# Tuning a helical minibinder against a DUF59 protein

The starting design is a 73-residue minibinder that lays two helices across a bacterial DUF59 domain-containing protein, on a surface made mostly of loops.

Target sequence: MSPNTRDETMDKPLSPTPTADDATPPRASGTEPSLEERVTEALQQIYDPEIPVNIYALGLIYDVEVDGSKVLVRMTLTSPACPVAGSLPGEVEQKVLGVYGVDECDVELVWDPVWNPEMMSDEAKLELGFL

Starting binder: PSAAEIAALERRRAQLEAIGRPGERLLAFERRSVERDRRELVRRYRRGELSRADFEALDAMLDEQLAILRRRQ

This is the structural model for those sequences.
Amino acid sequence: MSPNTRDETMDKPLSPTPTADDATPPRASGTEPSLEERVTEALQQIYDPEIPVNIYALGLIYDVEVDGSKVLVRMTLTSPACPVAGSLPGEVEQKVLGVYGVDECDVELVWDPVWNPEMMSDEAKLELGFL
Amino acid sequence: PSAAEIAALERRRAQLEAIGRPGERLLAFERRSVERDRRELVRRYRRGELSRADFEALDAMLDEQLAILRRRQ
């Protein structure tokens, strides 16, 4: 008898319905992530060209407003004279537009408050040696 | 230079003055950030994107920020 090396549990869809026995730490009701959560995850994939930290962990994202399928991102840069000012907001817009459920994205570049290193997450500060 | 850029540079100057006892790595990080801005300012001037007067005004603001950081070492 040749045991099926791909047993039926391995043949199940890659995203089976979680069982009640799932020991995963509590999440918001175990439902699919909200649009805001998906946008936030997408923003964590964008890196600053000078600092090896994603722009969300850097604290460059001041606000994410979701209204249905429309997203407004209010963000800043590490410097007002930064040479990437014209490209990073566009990269944010495109990344957010690629999130399932987003139909429109506006990116607003703001300078108040001006960014400073204390705005980084504690994990980013630790990685860069500030803590 | 735009009024927003000038205002943001003034805010950064005030933040740098308000830093209490920053560690050596944080001071080095802030110095590199201001030095990067000066390099970009020079590039903008060389490309003809700034008048001489505007370049000198912005450069003086960056010089003040570097002086603040030197005093905190």

The binder's first helix runs past target Pro80, Trp111 and Val114. Its second sets Phe29 in a hydrophobic patch and brings charged side chains to target Glu50 and the loop from Thr78 to Pro83. All structures and effects here are computed, with outcomes judged by interface scores rather than experiment. Each variant is built on the best design so far, the current lead, and compared with it.

## 1. What does Arg25Leu do?

Binder Arg25, on the second helix, rests against target Gly129.

Result: Predicted binding is weaker, and the variant has no reliable pose. Leucine may lack the reach or polarity this site needs.

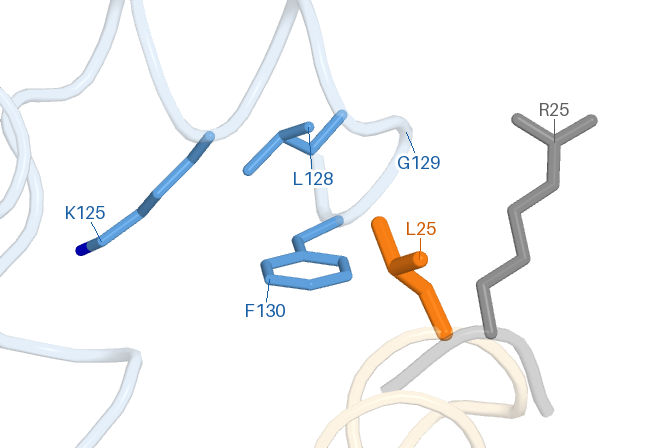
Arg25Leu overlaid on the earlier pose, with the old side chain gray, the new one orange, and target Lys125, Leu128, Gly129 and Phe130 blue. The close-ups each come from a single predicted structure, whose polar contacts are dashed; only those that persist from model to model count as bonds in the text.

## 2. How does Arg11Lys/Leu26Glu fare?

Binder Arg11 touches target Asp112 and Val114, while binder Leu26 meets target Pro117 and Phe130.

Result: The pair is inferior by the score and cannot be placed with confidence. Glutamate's charge may suit its nonpolar neighbors poorly, but neither mutation is tested alone.

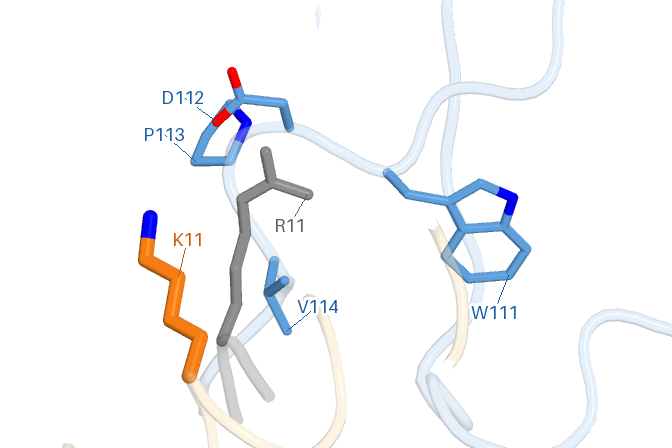
Arg11Lys beside target Trp111, Asp112, Pro113 and Val114.

## 3. What happens with Gln15Ala?

Binder Gln15 hydrogen-bonds to the backbone of target Val114 and lies against that residue and Asn116.

Result: This variant is predicted to bind more weakly. Its pose is uncertain, but alanine's side chain cannot hydrogen-bond and is probably too short to fill the space.

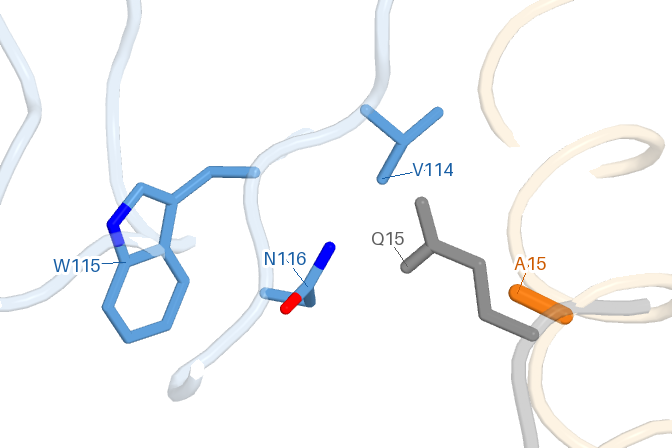
Gln15Ala with target Val114, Trp115 and Asn116.

## 4. What comes of Gln15Phe/Arg25Val?

Hydrophobic residues replace the glutamine bonded to target Val114 and the arginine beside target Gly129.

Result: A weaker binder is expected, and no dependable pose emerges. Both positions have already proved sensitive, so either mutation could be responsible.

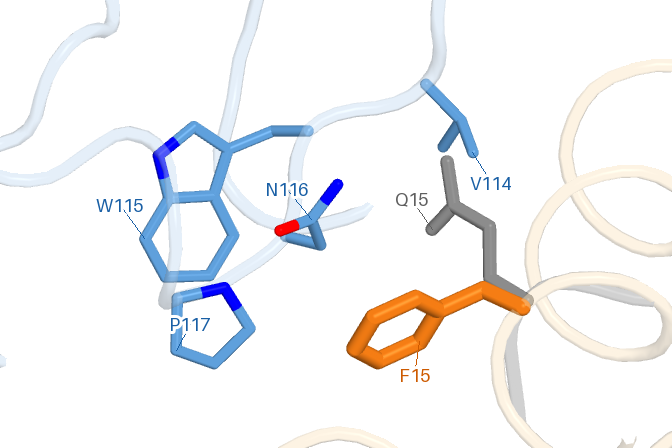
Gln15Phe overlaid on the earlier pose, near target Val114, Trp115, Asn116 and Pro117.

## 5. How does Ala8Ser/Phe29Ala compare?

Binder Ala8 sits against target Pro80 and Trp111. Binder Phe29 nestles among target Ile51, Trp115, Pro117 and Phe130.

Result: Predicted binding weakens, leaving the placement unclear. Removing the ring plausibly vacates the hydrophobic patch, though the serine may also contribute.

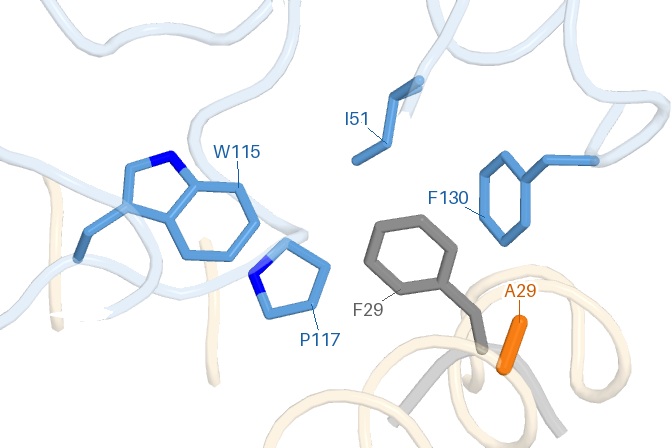
Phe29Ala among target Ile51, Trp115, Pro117 and Phe130.

## 6. What does Ala4Ile change?

Binder Ala4, early in the first helix, only grazes target Trp111.

Result: The variant is predicted to bind more tightly and becomes the current lead. Isoleucine settles against Trp111, probably covering more of the ring than a methyl group can.

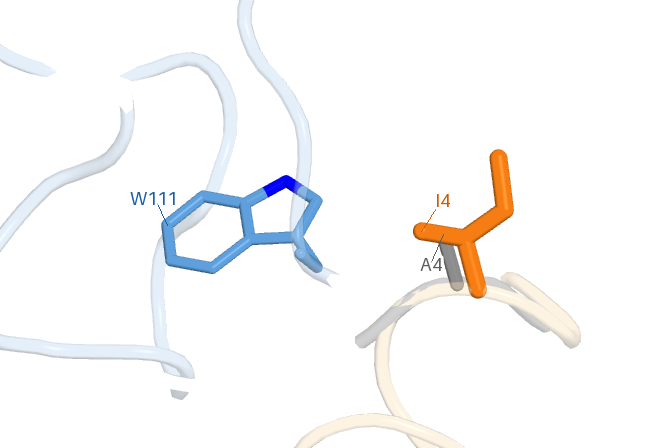
Ala4Ile next to target Trp111.

## 7. What happens with Arg25Met?

A flexible, uncharged side chain replaces the arginine beside target Gly129.

Result: Predicted binding is much weaker, with no trustworthy pose. Together with the leucine variant, this suggests that arginine's charged tip matters, although the Gly129 contact does not explain why.

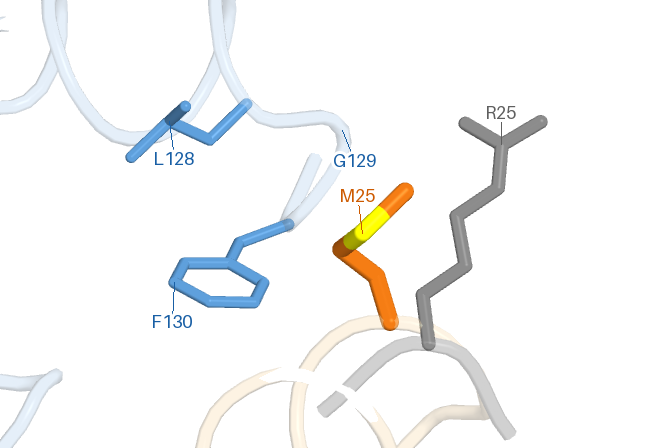
Arg25Met near target Leu128, Gly129 and Phe130.

## 8. How does Leu9Ser fare?

In the current lead, binder Leu9 covers target Pro80 and Ala81.

Result: This design is far inferior by the score, and its position is unresolved. A small polar serine likely cannot supply the same nonpolar cover.

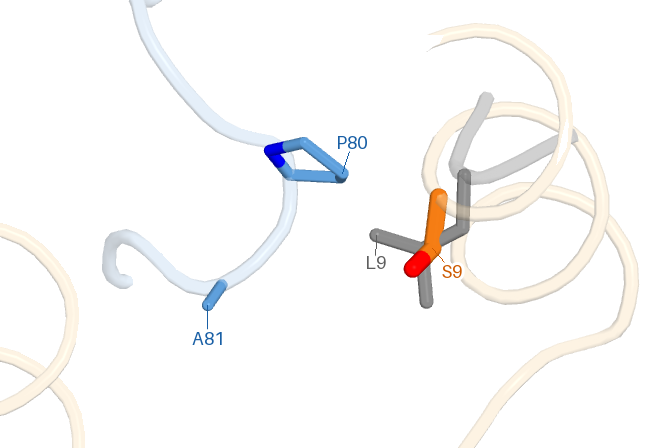
Leu9Ser beside target Pro80 and Ala81.

## 9. What does Ser33Gln do?

Binder Ser33, on the second helix, has no lasting contact with the target.

Result: Predicted binding is stronger, and the mutation is kept. Gln33 hydrogen-bonds to target Thr78, presumably thanks to its longer reach. Binder Arg36 also gains a salt bridge to target Asp48, while binder Leu9 loses touch with target Pro80.

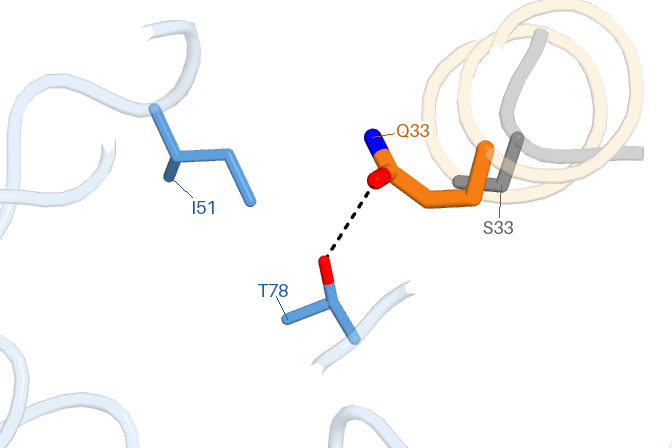
Ser33Gln with target Ile51 and Thr78.

## 10. What comes of Glu5Ile/Arg36His?

Binder Glu5 touches target Ala81. Binder Arg36 forms salt bridges with target Asp48 and Glu50 and a hydrogen bond with Thr78.

Result: Expected to be a stronger binder, this becomes the current lead. Ile5 only brushes target Pro80 and Ala81, His36 simply leans on Glu50, and Gln33 loses its hydrogen bond. Some packing appears elsewhere, including binder Ala8 on Pro80, but the contacts do not readily explain the gain.

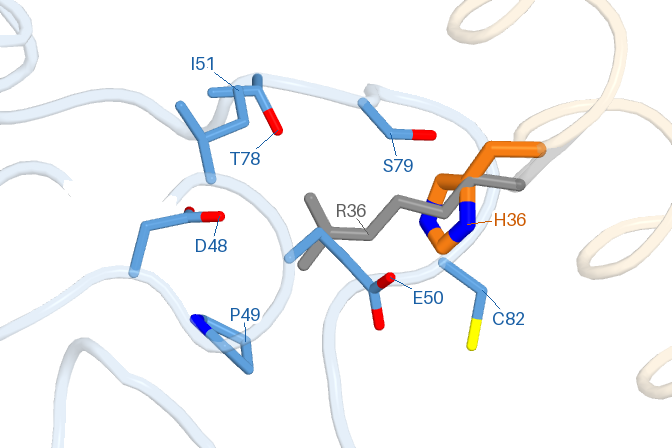
Arg36His amid target Asp48, Glu50, Thr78 and their neighbors.

## 11. What does Arg11Asp change?

Binder Arg11 now forms a salt bridge with target Asp112, hydrogen-bonds to the Trp111 backbone and touches Val114.

Result: The variant is predicted to bind more weakly. Asp11 keeps only a glancing contact with Val114. The lost polar bonds and a negative charge near Asp112 are likely costs.

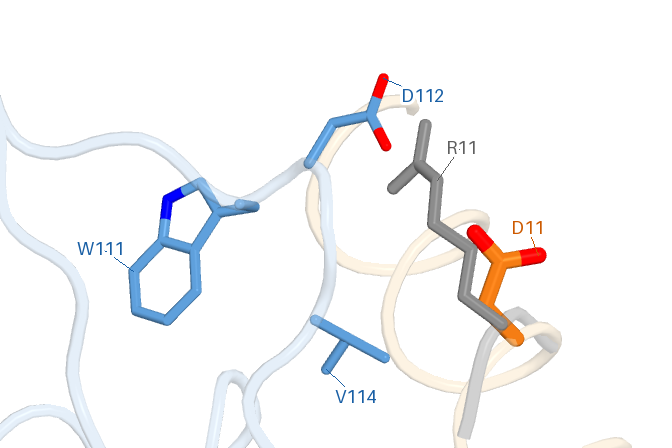
Arg11Asp beside target Trp111, Asp112 and Val114.

## 12. How does Gln15Phe/Glu40Val compare?

Binder Gln15 bonds to the target's Val114 backbone and touches Asn116. Binder Glu40 lies against target Ala81 and Cys82.

Result: A much weaker binder is expected, without a credible pose. Both mutations strip polar groups from the interface, and their effects cannot be separated.

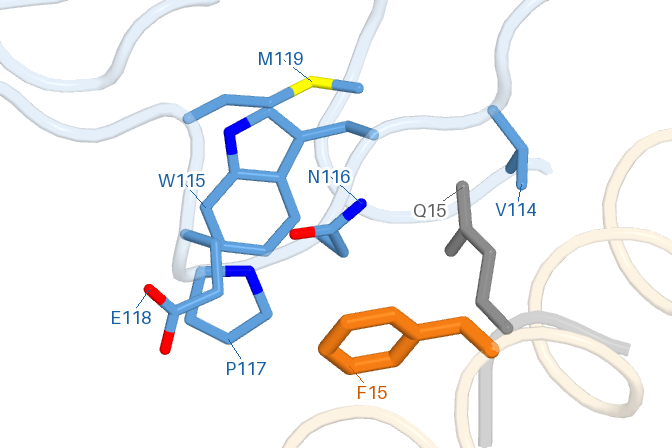
Gln15Phe overlaid on the earlier pose, along target Val114 through Met119.

## 13. What happens with His36Arg?

Binder His36, resting on target Glu50, reverts to arginine.

Result: Predicted binding is about the same, so the current lead keeps histidine. Arg36 restores the salt bridges to target Asp48 and Glu50, and binder Gln33 regains target Thr78. The cost of pulling these groups out of water may offset their new bonds.

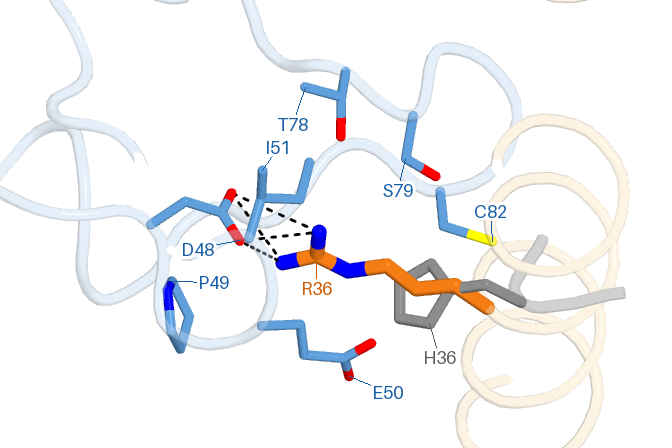
His36Arg near target Asp48, Glu50, Thr78 and surrounding residues.

## 14. How does Arg11Asp/Gln15Tyr/His36Arg fare?

Binder Arg11 engages target Trp111, Asp112 and Val114. Binder Gln15 meets target Val114 and Asn116, and binder His36 touches target Glu50.

Result: The combination is superior by the score, and all three mutations carry forward. Asp11 touches target Val114, Tyr15 spreads over Asn116, Pro117 and Glu118, and Arg36 pairs with Asp48 while contacting Glu50 and Pro83. Since neither Asp11 nor Arg36 helps alone, tyrosine's broad ring and polar tip are a plausible source of the gain, though no variant isolates it.

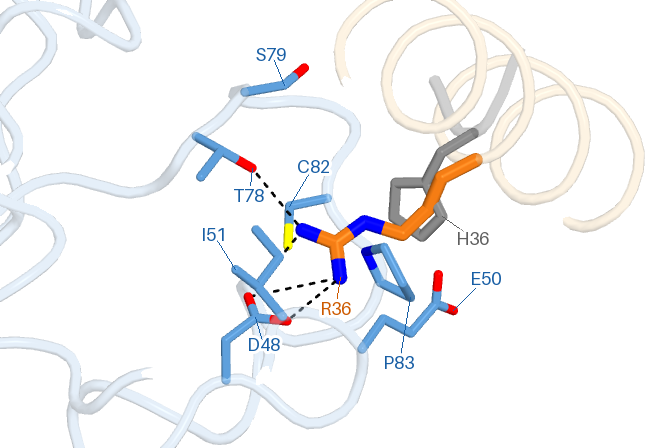
His36Arg with target Asp48, Glu50, Pro83 and nearby residues.

## 15. What comes of Asp11Ala/Leu26Ala?

Binder Asp11 contacts target Val114, and binder Leu26 spans target Pro117 and Phe130.

Result: Predicted binding is stronger, making this the current lead. The alanines retain Val114 and Phe130, respectively. The second helix gives up its Pro117 contacts, while its Arg25 hydrogen-bonds to the target's Glu127 backbone and its Phe29 reaches target Leu128. That repacking may help, as may removing a negative charge near target Asp112.

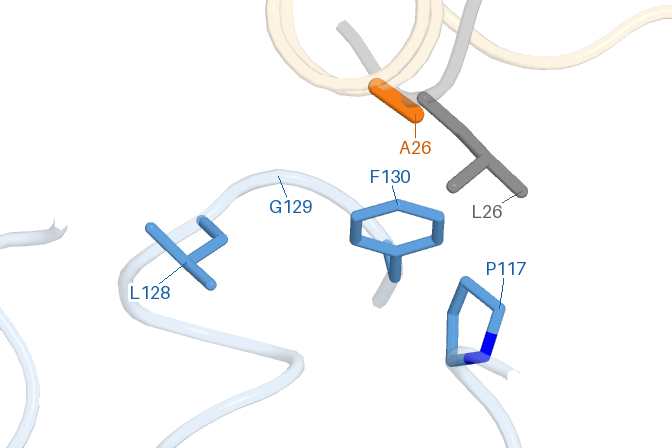
Leu26Ala among target Pro117, Leu128, Gly129 and Phe130.

## 16. What does Glu40Arg do?

Binder Glu40 sits against target Ala81 and Pro83.

Result: This variant is predicted to bind far more weakly. Arg40 hydrogen-bonds to target Ser79 and touches Cys82, but binder Ile4, Gln33 and Arg36 lose their respective contacts with target Pro80, Thr78 and Pro83. The longer, oppositely charged residue seems to disturb the fit along this loop.

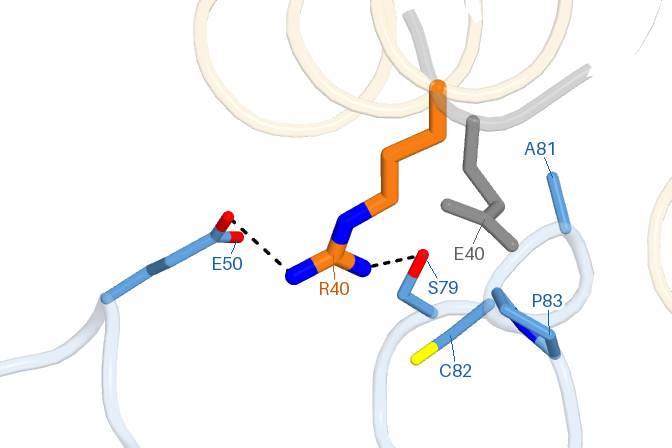
Glu40Arg beside target Glu50, Ser79, Ala81, Cys82 and Pro83.

## 17. How does Ile19Met/Glu40Arg compare?

Ile19 lies in a binder loop with no regular target partner, while binder Glu40 meets target Ala81 and Pro83.

Result: By the score, the pair is far inferior. Met19 finds no partner either, and the contacts shift just as with Glu40Arg alone, pointing to arginine as the cause.

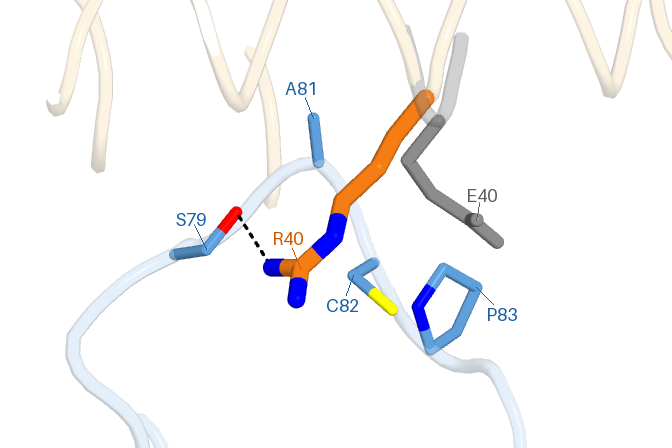
Glu40Arg with target Ser79, Ala81, Cys82 and Pro83.

## 18. What does Phe29Arg change?

Binder Phe29 is surrounded by target Ile51, Trp115, Leu128 and Phe130.

Result: Predicted binding is much weaker, and the complex cannot be modelled reliably. These hydrophobic neighbors probably offer little to stabilize a buried charge.

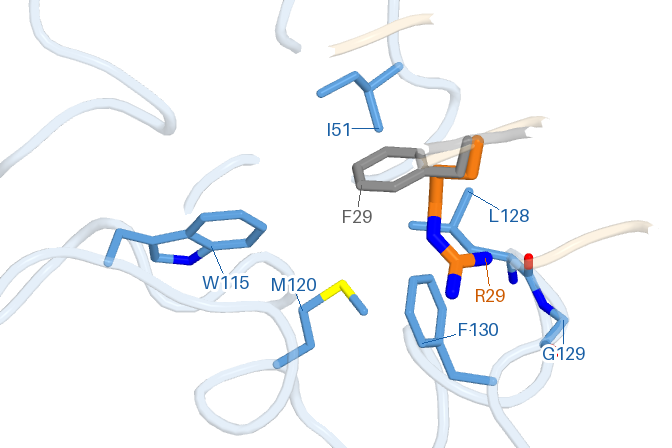
Phe29Arg overlaid on the earlier pose, among target Ile51, Trp115, Leu128 and Phe130.

## What this target wants from a binder

The best design is variant 15, which has a confidently modelled interface and is predicted to bind far more tightly than the start. Its net mutations are Ala4Ile/Glu5Ile/Arg11Ala/Gln15Tyr/Leu26Ala/Ser33Gln.

Final binder: PSAIIIAALEARRAYLEAIGRPGERALAFERRQVERDRRELVRRYRRGELSRADFEALDAMLDEQLAILRRRQ

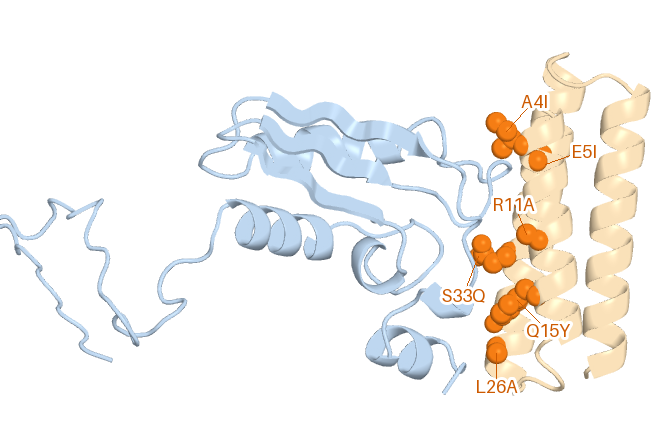
The final complex, with the target pale blue, the binder pale orange and side chains that differ from the start as orange spheres.

On the binder's first helix, the predictions favor sizable nonpolar residues at positions 4 and 9, near target Trp111 and the Pro80 loop. Position 15 appears to want both reach and a polar tip, with tyrosine lying over target Asn116 and Pro117 in the best design.

On the second helix, they favor aromatic Phe29 in the target's patch around Ile51, Trp115 and Phe130, with Arg25 reaching the target backbone nearby. Farther along they favor polar residues, with Gln33 at target Thr78 and Glu40 beside target Ala81 and Pro83. Binder position 36 accepts histidine or arginine, and positions 11 and 26 do well together as alanines.

The predictions argue against a hydrophobic replacement for binder Arg25, serine at 9, alanine at 15, and arginine at 29 or 40. They also show that a new hydrogen bond or salt bridge is best judged by what happens to the fit around it.